# A nanobody on the helical face of a VPS37 C-terminal domain

## The target and its site

The target was a VPS37 C-terminal domain-containing protein from the ragweed Ambrosia artemisiifolia; the chain used may be only one domain of it. VPS37 proteins are subunits of ESCRT-I, a complex that helps sort membrane proteins for degradation.

Target sequence: MIIRTSELASAQEKLNDLTKQKAEILKSYSPGSLLHKLQESMDKTDEESETLHQQLLDKEIDLATFVQRYKKLRVVYHKRALTHLAAKTSVVG

The site was mostly helical. Leu56, Leu63, Phe66 and Val67 gave it a greasy stretch, and Tyr70 and Val75 extended it. Charged and polar groups lay around these: Glu50, His53, Lys59, Lys71, Arg74, His78 and Lys79, with Leu82 at the far end. Lys59 sat in a loop.

The binder was a nanobody, a single antibody domain that meets its target mainly through three loops, CDR1, CDR2 and CDR3. Residues are numbered sequentially along each chain, not by an antibody scheme.

Starting binder sequence: QVQLVESGGGLVQAGGSLRLSCAASGSISSYFVLGWYRQAPGKQRELVAAILDNGRTAYADSVKGRFTLSRDNAKNTVYLQMNSLKPEDTAVYYCNVDDDDEYWGQGTQVTVSS

Predicted starting complex, target first:
């Protein structure tokens, strides 16, 4: 077998990640609990986006206000989605 | 850093139609909102139409039913179809992504004669 430096580095990174995850589980919150809280926050932000859109349709806010608030909610949702993906890929199933 | 170029403006009689184009130098799918704005002489720039990252569109009351947004992601271009034009629609039209005050193009002039 020809061992390539990139394959060895990848295997070492995965081993380090698993060791770190074990230590975190022993010291603090369940990883599953943290992922659940992140998912709840993303669901709430998504509900806020739909509520905001309904406010525009109901003419409670104008288009300019809607666009400004929609952009802010989408930034928050995007940040949480990336954090959730990163946490999910670091947890050994 | 995406540059936007507006085109398609011109002189048209009331009741006529024009289609404006907003051509982007790169992918527009990474932005959350693309909006069309207009500014008449002596007036503040106003947002008239927006297309969201999920493809939904929204319009100011003054243009609803007359203006239609569409998007061609392969060409990185958004179109504003303007029908039943009125003299009050006379303005310079601009497109902008995510309401970014730092990146306004030169716009395209729309003039509607009575």

In the starting complex, binder Phe32 (CDR1) lay against target Arg74, Val75 and His78, while Val33 met Val67 and Tyr70. Framework Leu47 and CDR2 Leu52 covered the greasy stretch. Three salt bridges framed the contact: binder Asp53 with target Arg74, Arg56 with Glu50, and Asp61 with Lys59. In CDR3, Asp98 met Lys71. All structures and binding outcomes described here were computed; none was measured in an experiment.

Each variant was built on the parent sequence, meaning the best design reached so far.

## CDR3 beside Lys71

Annotation for the binder: Asp98→Gly was predicted to make it bind the target no differently. The parent sequence was kept. Asp98 had touched target Lys71 with its side chain and hydrogen-bonded to it through its own backbone. Gly98 kept the backbone hydrogen bond but lost the side-chain contact, and binder Val33 now touched Lys71 as well. The aspartate side chain probably contributed little here, even beside a positive charge.

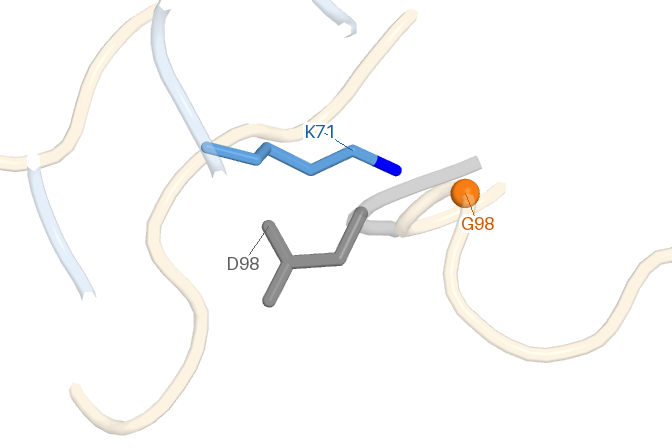
Close-up of Asp98→Gly, with the old side chain in gray, the new residue in orange and target Lys71 in blue. These views use one predicted model apiece and draw its polar contacts as dashes; the text goes by what most predictions agree on, which may be fewer bonds.

## CDR1 and CDR2 over the greasy stretch

If Leu52→Ile + Ala58→Val were made, binding to the target would probably be untouched, according to the prediction. Neither change was carried forward. Both positions are in CDR2. Leu52 had covered target Phe66 and Tyr70, whereas Ile52 kept only Tyr70. Ala58 had made slight contact with Leu56 and Leu63; the larger Val58 rested firmly on both and reached Phe66. The gain at one position may have offset the loss at the other, but the pair was not separated.

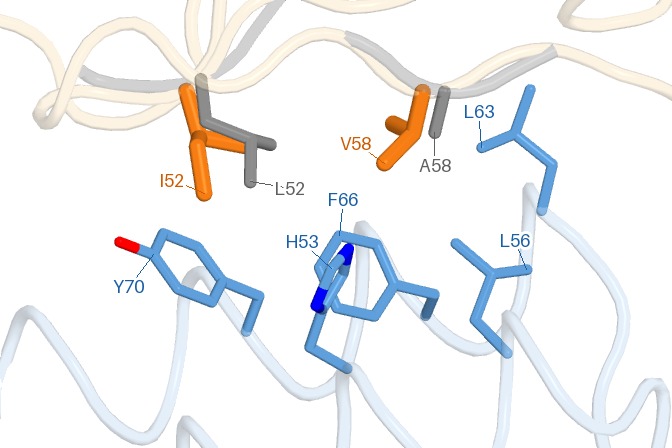
Close-up of Leu52→Ile + Ala58→Val, with target His53, Leu56, Leu63, Phe66 and Tyr70 drawn.

The complex between the target and the Val33→Met + Arg56→Leu variant was predicted to bind less tightly than the parent sequence, which therefore stayed in place. Val33, in CDR1, had lain on target Val67 and Tyr70. Arg56, in CDR2, had formed a salt bridge with Glu50 and a hydrogen bond with His53. The model could not place the variant reliably, so its new contacts cannot be read. Leucine has no charge with which to answer Glu50, which is a likely part of the loss, though methionine at 33 may have contributed too.

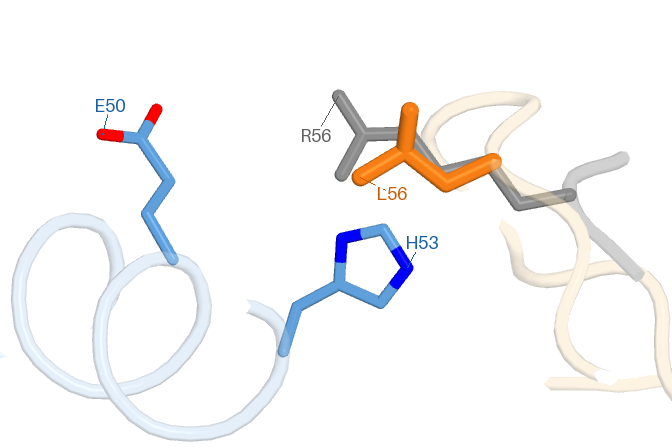
Close-up of Arg56→Leu, with target Glu50 and His53 drawn.

Grafting Val33→Leu + Ala50→Met onto the parent sequence was predicted to leave its grip on the target unchanged. The parent sequence went forward as it was. Leu33 met target Phe66 and Val67 in place of Val67 and Tyr70. Met50, in CDR2, settled on Leu56 and Phe66, where Ala50 had made only light contact with Leu63 and Val67. The binder also shifted on the target: Leu47 lost Val67, and Arg56 lost its hydrogen bond to His53. The new greasy contacts seem to have been paid for by those losses.

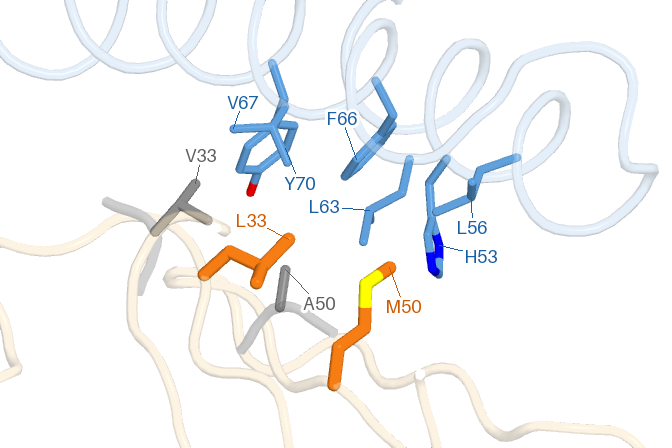
Close-up of Val33→Leu + Ala50→Met, with target His53, Leu56, Leu63, Phe66, Val67 and Tyr70 drawn.

## The edge of CDR2 and the tip of CDR3

It seems from the prediction that the Tyr59→Leu + Asp98→Lys variant bound the target less strongly than the parent sequence. Both changes were dropped. At position 59, on the edge of CDR2, tyrosine and leucine alike made only a glancing contact with target Leu63. At position 98, the lysine still lay against Lys71, but the backbone hydrogen bond was gone. Setting one positive charge beside another is a plausible cause, although the two changes were made together.

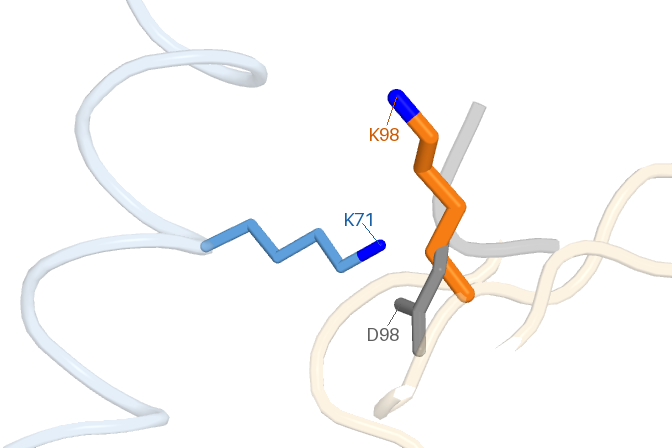
Close-up of Asp98→Lys, with target Lys71 drawn.

My guess, following the model, is that Asp98→Tyr + Asp100→Trp strengthened binding. This variant became the new parent sequence. Tyr98 covered target Lys71 and Val75. Asp100 had made no lasting contact, but Trp100 lay across Val75, His78, Lys79 and Leu82. Binder Val33 also gained contact with Lys71, and binder Glu102 formed a salt bridge with the same lysine. Two acidic side chains had been replaced by large aromatic ones, which probably suited this mix of greasy and ring-bearing residues better. The result belongs to the pair, since neither change was tried alone.

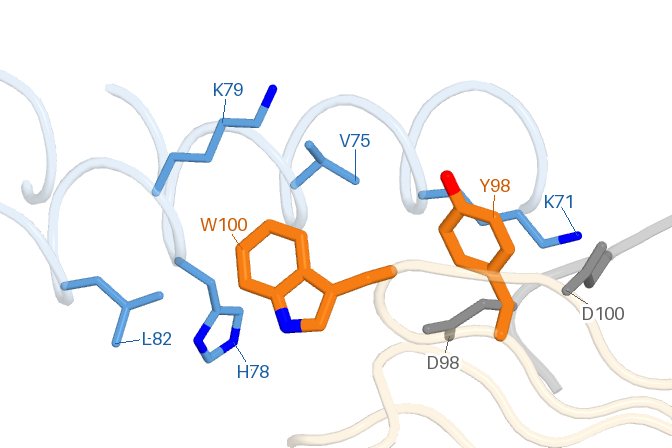
Close-up of Asp98→Tyr + Asp100→Trp, with the old binder laid onto the new pose and target Lys71, Val75, His78, Lys79 and Leu82 drawn.

## CDR1 position 32 and CDR3 position 98

Annotation for the binder: Phe32→Leu was predicted to make it bind the target no differently. Phe32 was retained. Leu32 touched the same three target residues as the phenylalanine had, Arg74, Val75 and His78, and binder Asp53 picked up a hydrogen bond to His78. A smaller greasy side chain was apparently enough to hold the position level.

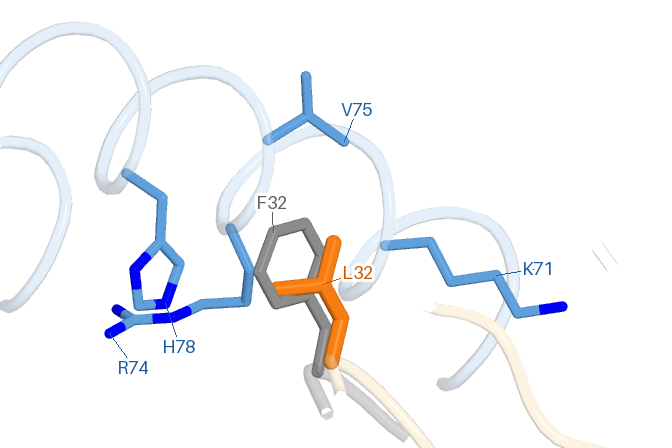
Close-up of Phe32→Leu, with target Lys71, Arg74, Val75 and His78 drawn.

If Tyr98→Gly were made, binding to the target would probably be compromised, the model suggested. Tyr98 stayed. It had covered target Lys71 and Val75, while Gly98 kept only a faint touch on Lys71. With Trp100 already present, the tyrosine side chain therefore appeared to contribute in its own right, most simply through the contact surface that glycine lacks.

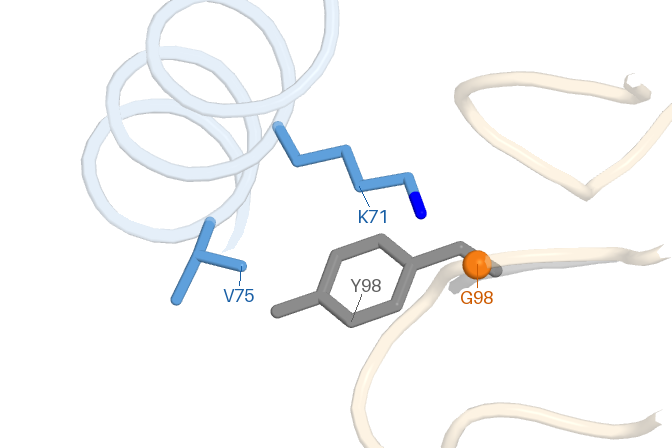
Close-up of Tyr98→Gly, with target Lys71 and Val75 drawn.

## CDR2 positions 58 and 59

The complex between the target and the Ala58→Lys variant was predicted to bind far less tightly than the parent sequence, and the change was abandoned. Ala58 had sat lightly against target Leu56 and Leu63. The model gave no dependable placement for the lysine variant, so no replacement contacts can be described. A charged side chain facing two leucines is a reasonable explanation for so large a loss.

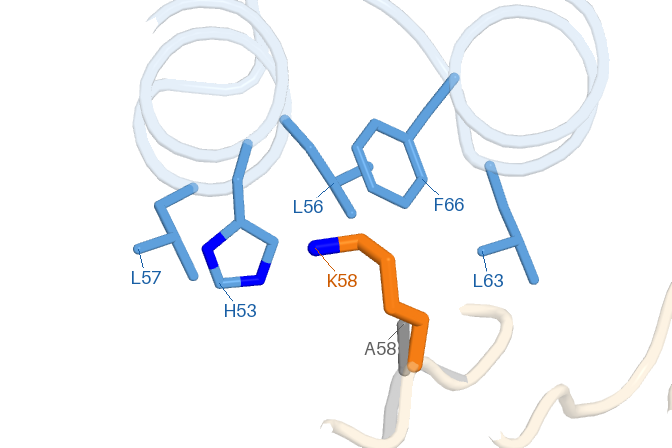
Close-up of Ala58→Lys, with the variant laid onto the earlier design's pose and target His53, Leu56, Leu57, Leu63 and Phe66 drawn.

Grafting Tyr59→Leu onto the parent sequence was predicted to leave its grip on the target unchanged. Tyr59 remained. Both side chains only grazed target Leu63, so there was little for the change to alter. This also makes Asp98→Lys the likelier cause of the weaker binding predicted for the earlier pair, with the reservation that the parent sequence had since changed.

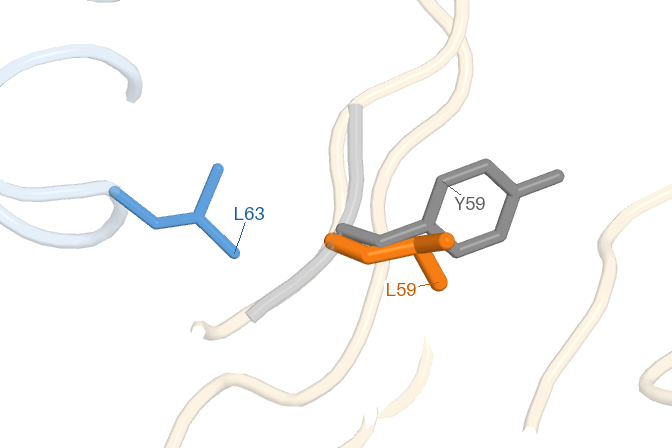
Close-up of Tyr59→Leu, with target Leu63 drawn.

It seems from the prediction that the Ala58→Leu variant bound the target more strongly than the parent sequence, and Leu58 was carried forward. Where alanine had made slight contact with target Leu56 and Leu63, leucine lay firmly on both and added Phe66. A larger greasy side chain among greasy neighbors is the simplest reading.

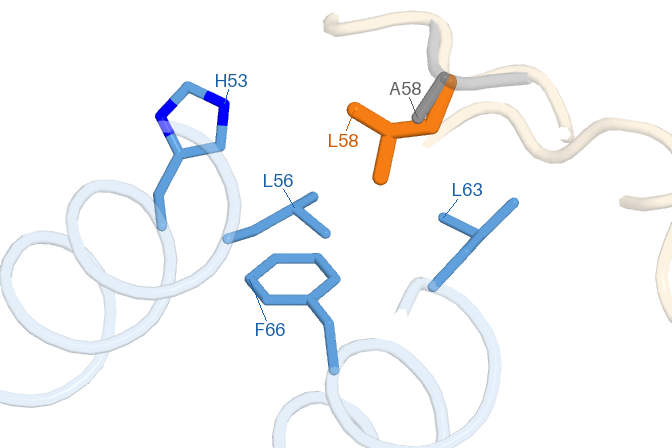
Close-up of Ala58→Leu, with the old binder laid onto the new pose and target His53, Leu56, Leu63 and Phe66 drawn.

## The CDR3 tip and the loops around it

My guess, in line with the model, is that Trp100→Ile weakened binding. The tryptophan was kept. It had spanned target Val75, His78, Lys79 and Leu82, whereas Ile100 met only His78. The smaller side chain probably could not cover the same surface.

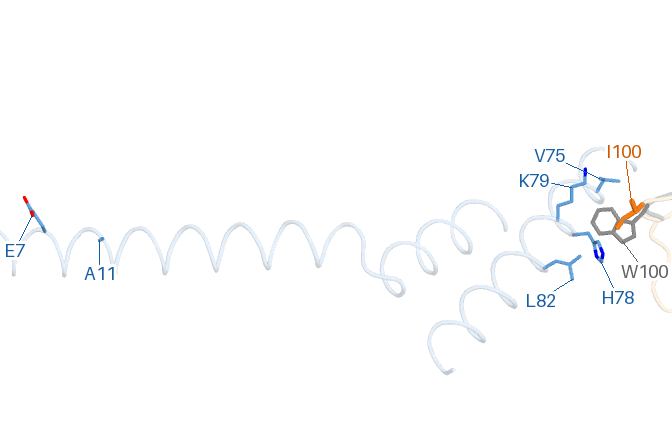
Close-up of Trp100→Ile, with target Glu7, Ala11, Val75, His78, Lys79 and Leu82 drawn.

Annotation for the binder: Ser27→Thr was predicted to make it bind the target no differently. Ser27 stayed. This CDR1 position had no lasting target contact before or after the change, which fits the flat result.

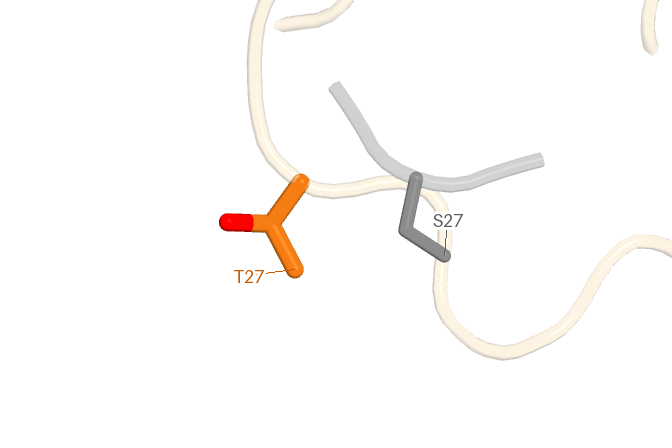
Close-up of Ser27→Thr, with the old binder laid onto the new pose and no target residue near enough to be drawn.

If Asp53→Gln were made, binding to the target would probably be untouched, by the model's estimate. Asp53 was retained. In CDR2, it had formed a salt bridge with target Arg74 and a hydrogen bond with Tyr70. Gln53 carries no charge and lost the salt bridge, but it hydrogen-bonded to Arg74 and His78, and its backbone did so to Tyr70. The new polar contacts seem to have compensated for the lost charge pairing.

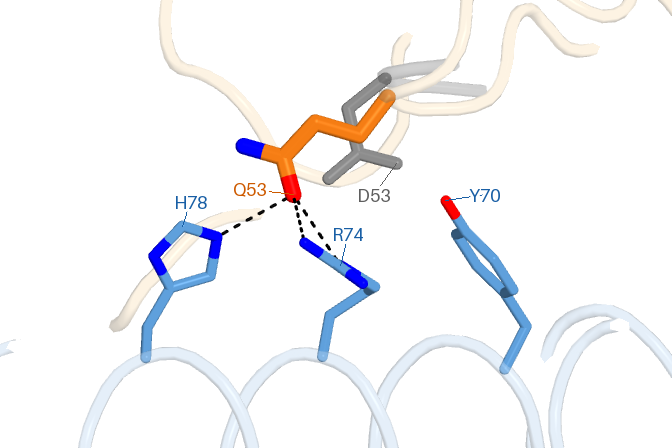
Close-up of Asp53→Gln, with target Tyr70, Arg74 and His78 drawn.

The complex between the target and the Trp100→Leu variant was predicted to bind less tightly than the parent sequence, so Trp100 again stayed. Leu100 held on to target Val75 and His78 but lost Lys79 and Leu82. As with isoleucine, the likely problem was reduced coverage.

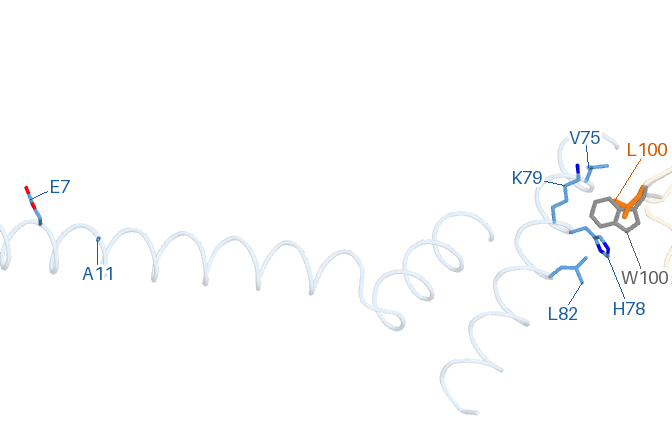
Close-up of Trp100→Leu, with target Glu7, Ala11, Val75, His78, Lys79 and Leu82 drawn.

## CDR1 facing Arg74 and His78

Grafting Ser30→Val onto the parent sequence was predicted to leave its grip on the target unchanged. The serine was kept. Neither side chain made a lasting target contact, so a swap from polar to greasy had little to act on.

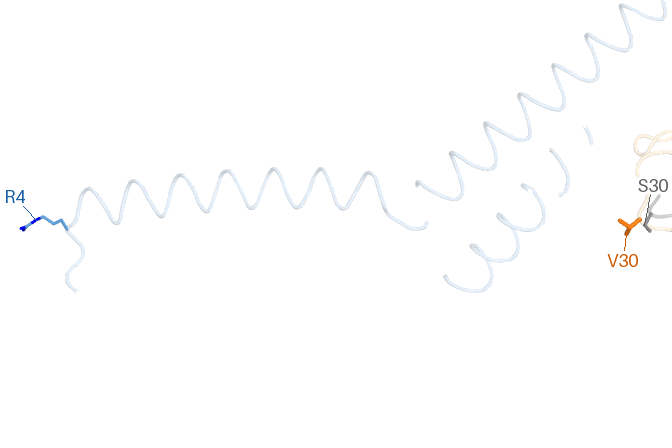
Close-up of Ser30→Val, with target Arg4 drawn.

It seems from the prediction that the Phe32→Trp variant bound the target more strongly than the parent sequence, and it replaced that sequence. Trp32 kept the phenylalanine's contacts with target Arg74, Val75 and His78 and added a hydrogen bond to His78. Binder Arg56 regained its hydrogen bond to His53, while Tyr98 lost its contact with Val75. The larger aromatic ring, with a polar group that phenylalanine lacks, probably accounts for the net gain.

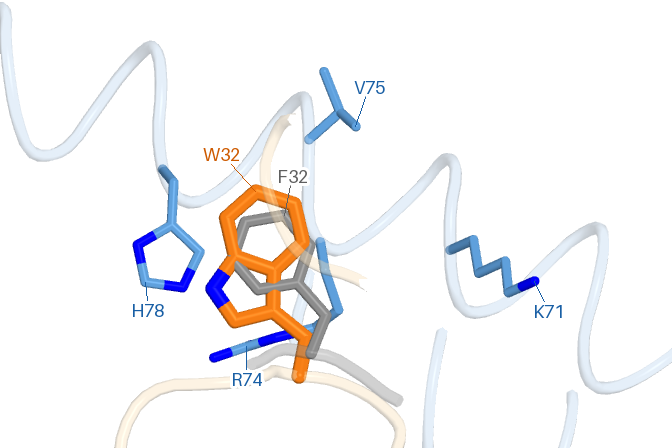
Close-up of Phe32→Trp, with target Lys71, Arg74, Val75 and His78 drawn.

## The finished interface

The Phe32→Trp variant was the best design overall. It differed from the starting binder by Phe32→Trp, Ala58→Leu, Asp98→Tyr and Asp100→Trp, and was predicted to bind far better than that binder.

Final binder sequence: QVQLVESGGGLVQAGGSLRLSCAASGSISSYWVLGWYRQAPGKQRELVAAILDNGRTLYADSVKGRFTLSRDNAKNTVYLQMNSLKPEDTAVYYCNVYDWDEYWGQGTQVTVSS

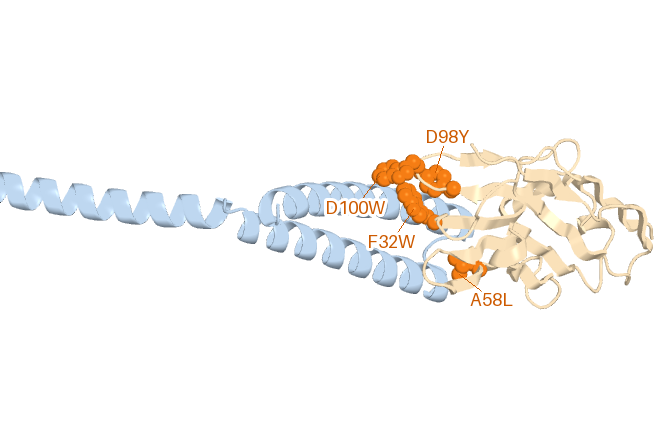
The whole final complex, with the target in pale blue, the binder in pale orange and the side chains that differ from the start shown as orange spheres.

## What this target wants from a binder

The predictions favor broad aromatic side chains over the Arg74 to Leu82 end of the site. At position 100, tryptophan was preferred to leucine and isoleucine. At 32, tryptophan was preferred to phenylalanine, which leucine merely equaled. Beside Lys71, tyrosine at 98 was favored over glycine once Trp100 was present; lysine is best avoided there, though it was tested only alongside another change.

At position 58, the predictions favor a greasy side chain large enough to cover Leu56, Leu63 and Phe66. Leucine did this well, and lysine was strongly disfavored. Valine made similar contacts, but only together with a change at 52, so its own value remains unclear.

The charged rim calls for matching partners. Arg56 faced Glu50, and its replacement by leucine coincided with a predicted loss, although Val33 changed in the same variant. Opposite Arg74, either aspartate or a hydrogen-bonding glutamine served at 53. Asp61 with Lys59 and Glu102 with Lys71 also formed salt bridges in the final model, but neither binder residue was varied. Positions 27, 30 and 59 offered little leverage in the changes tried.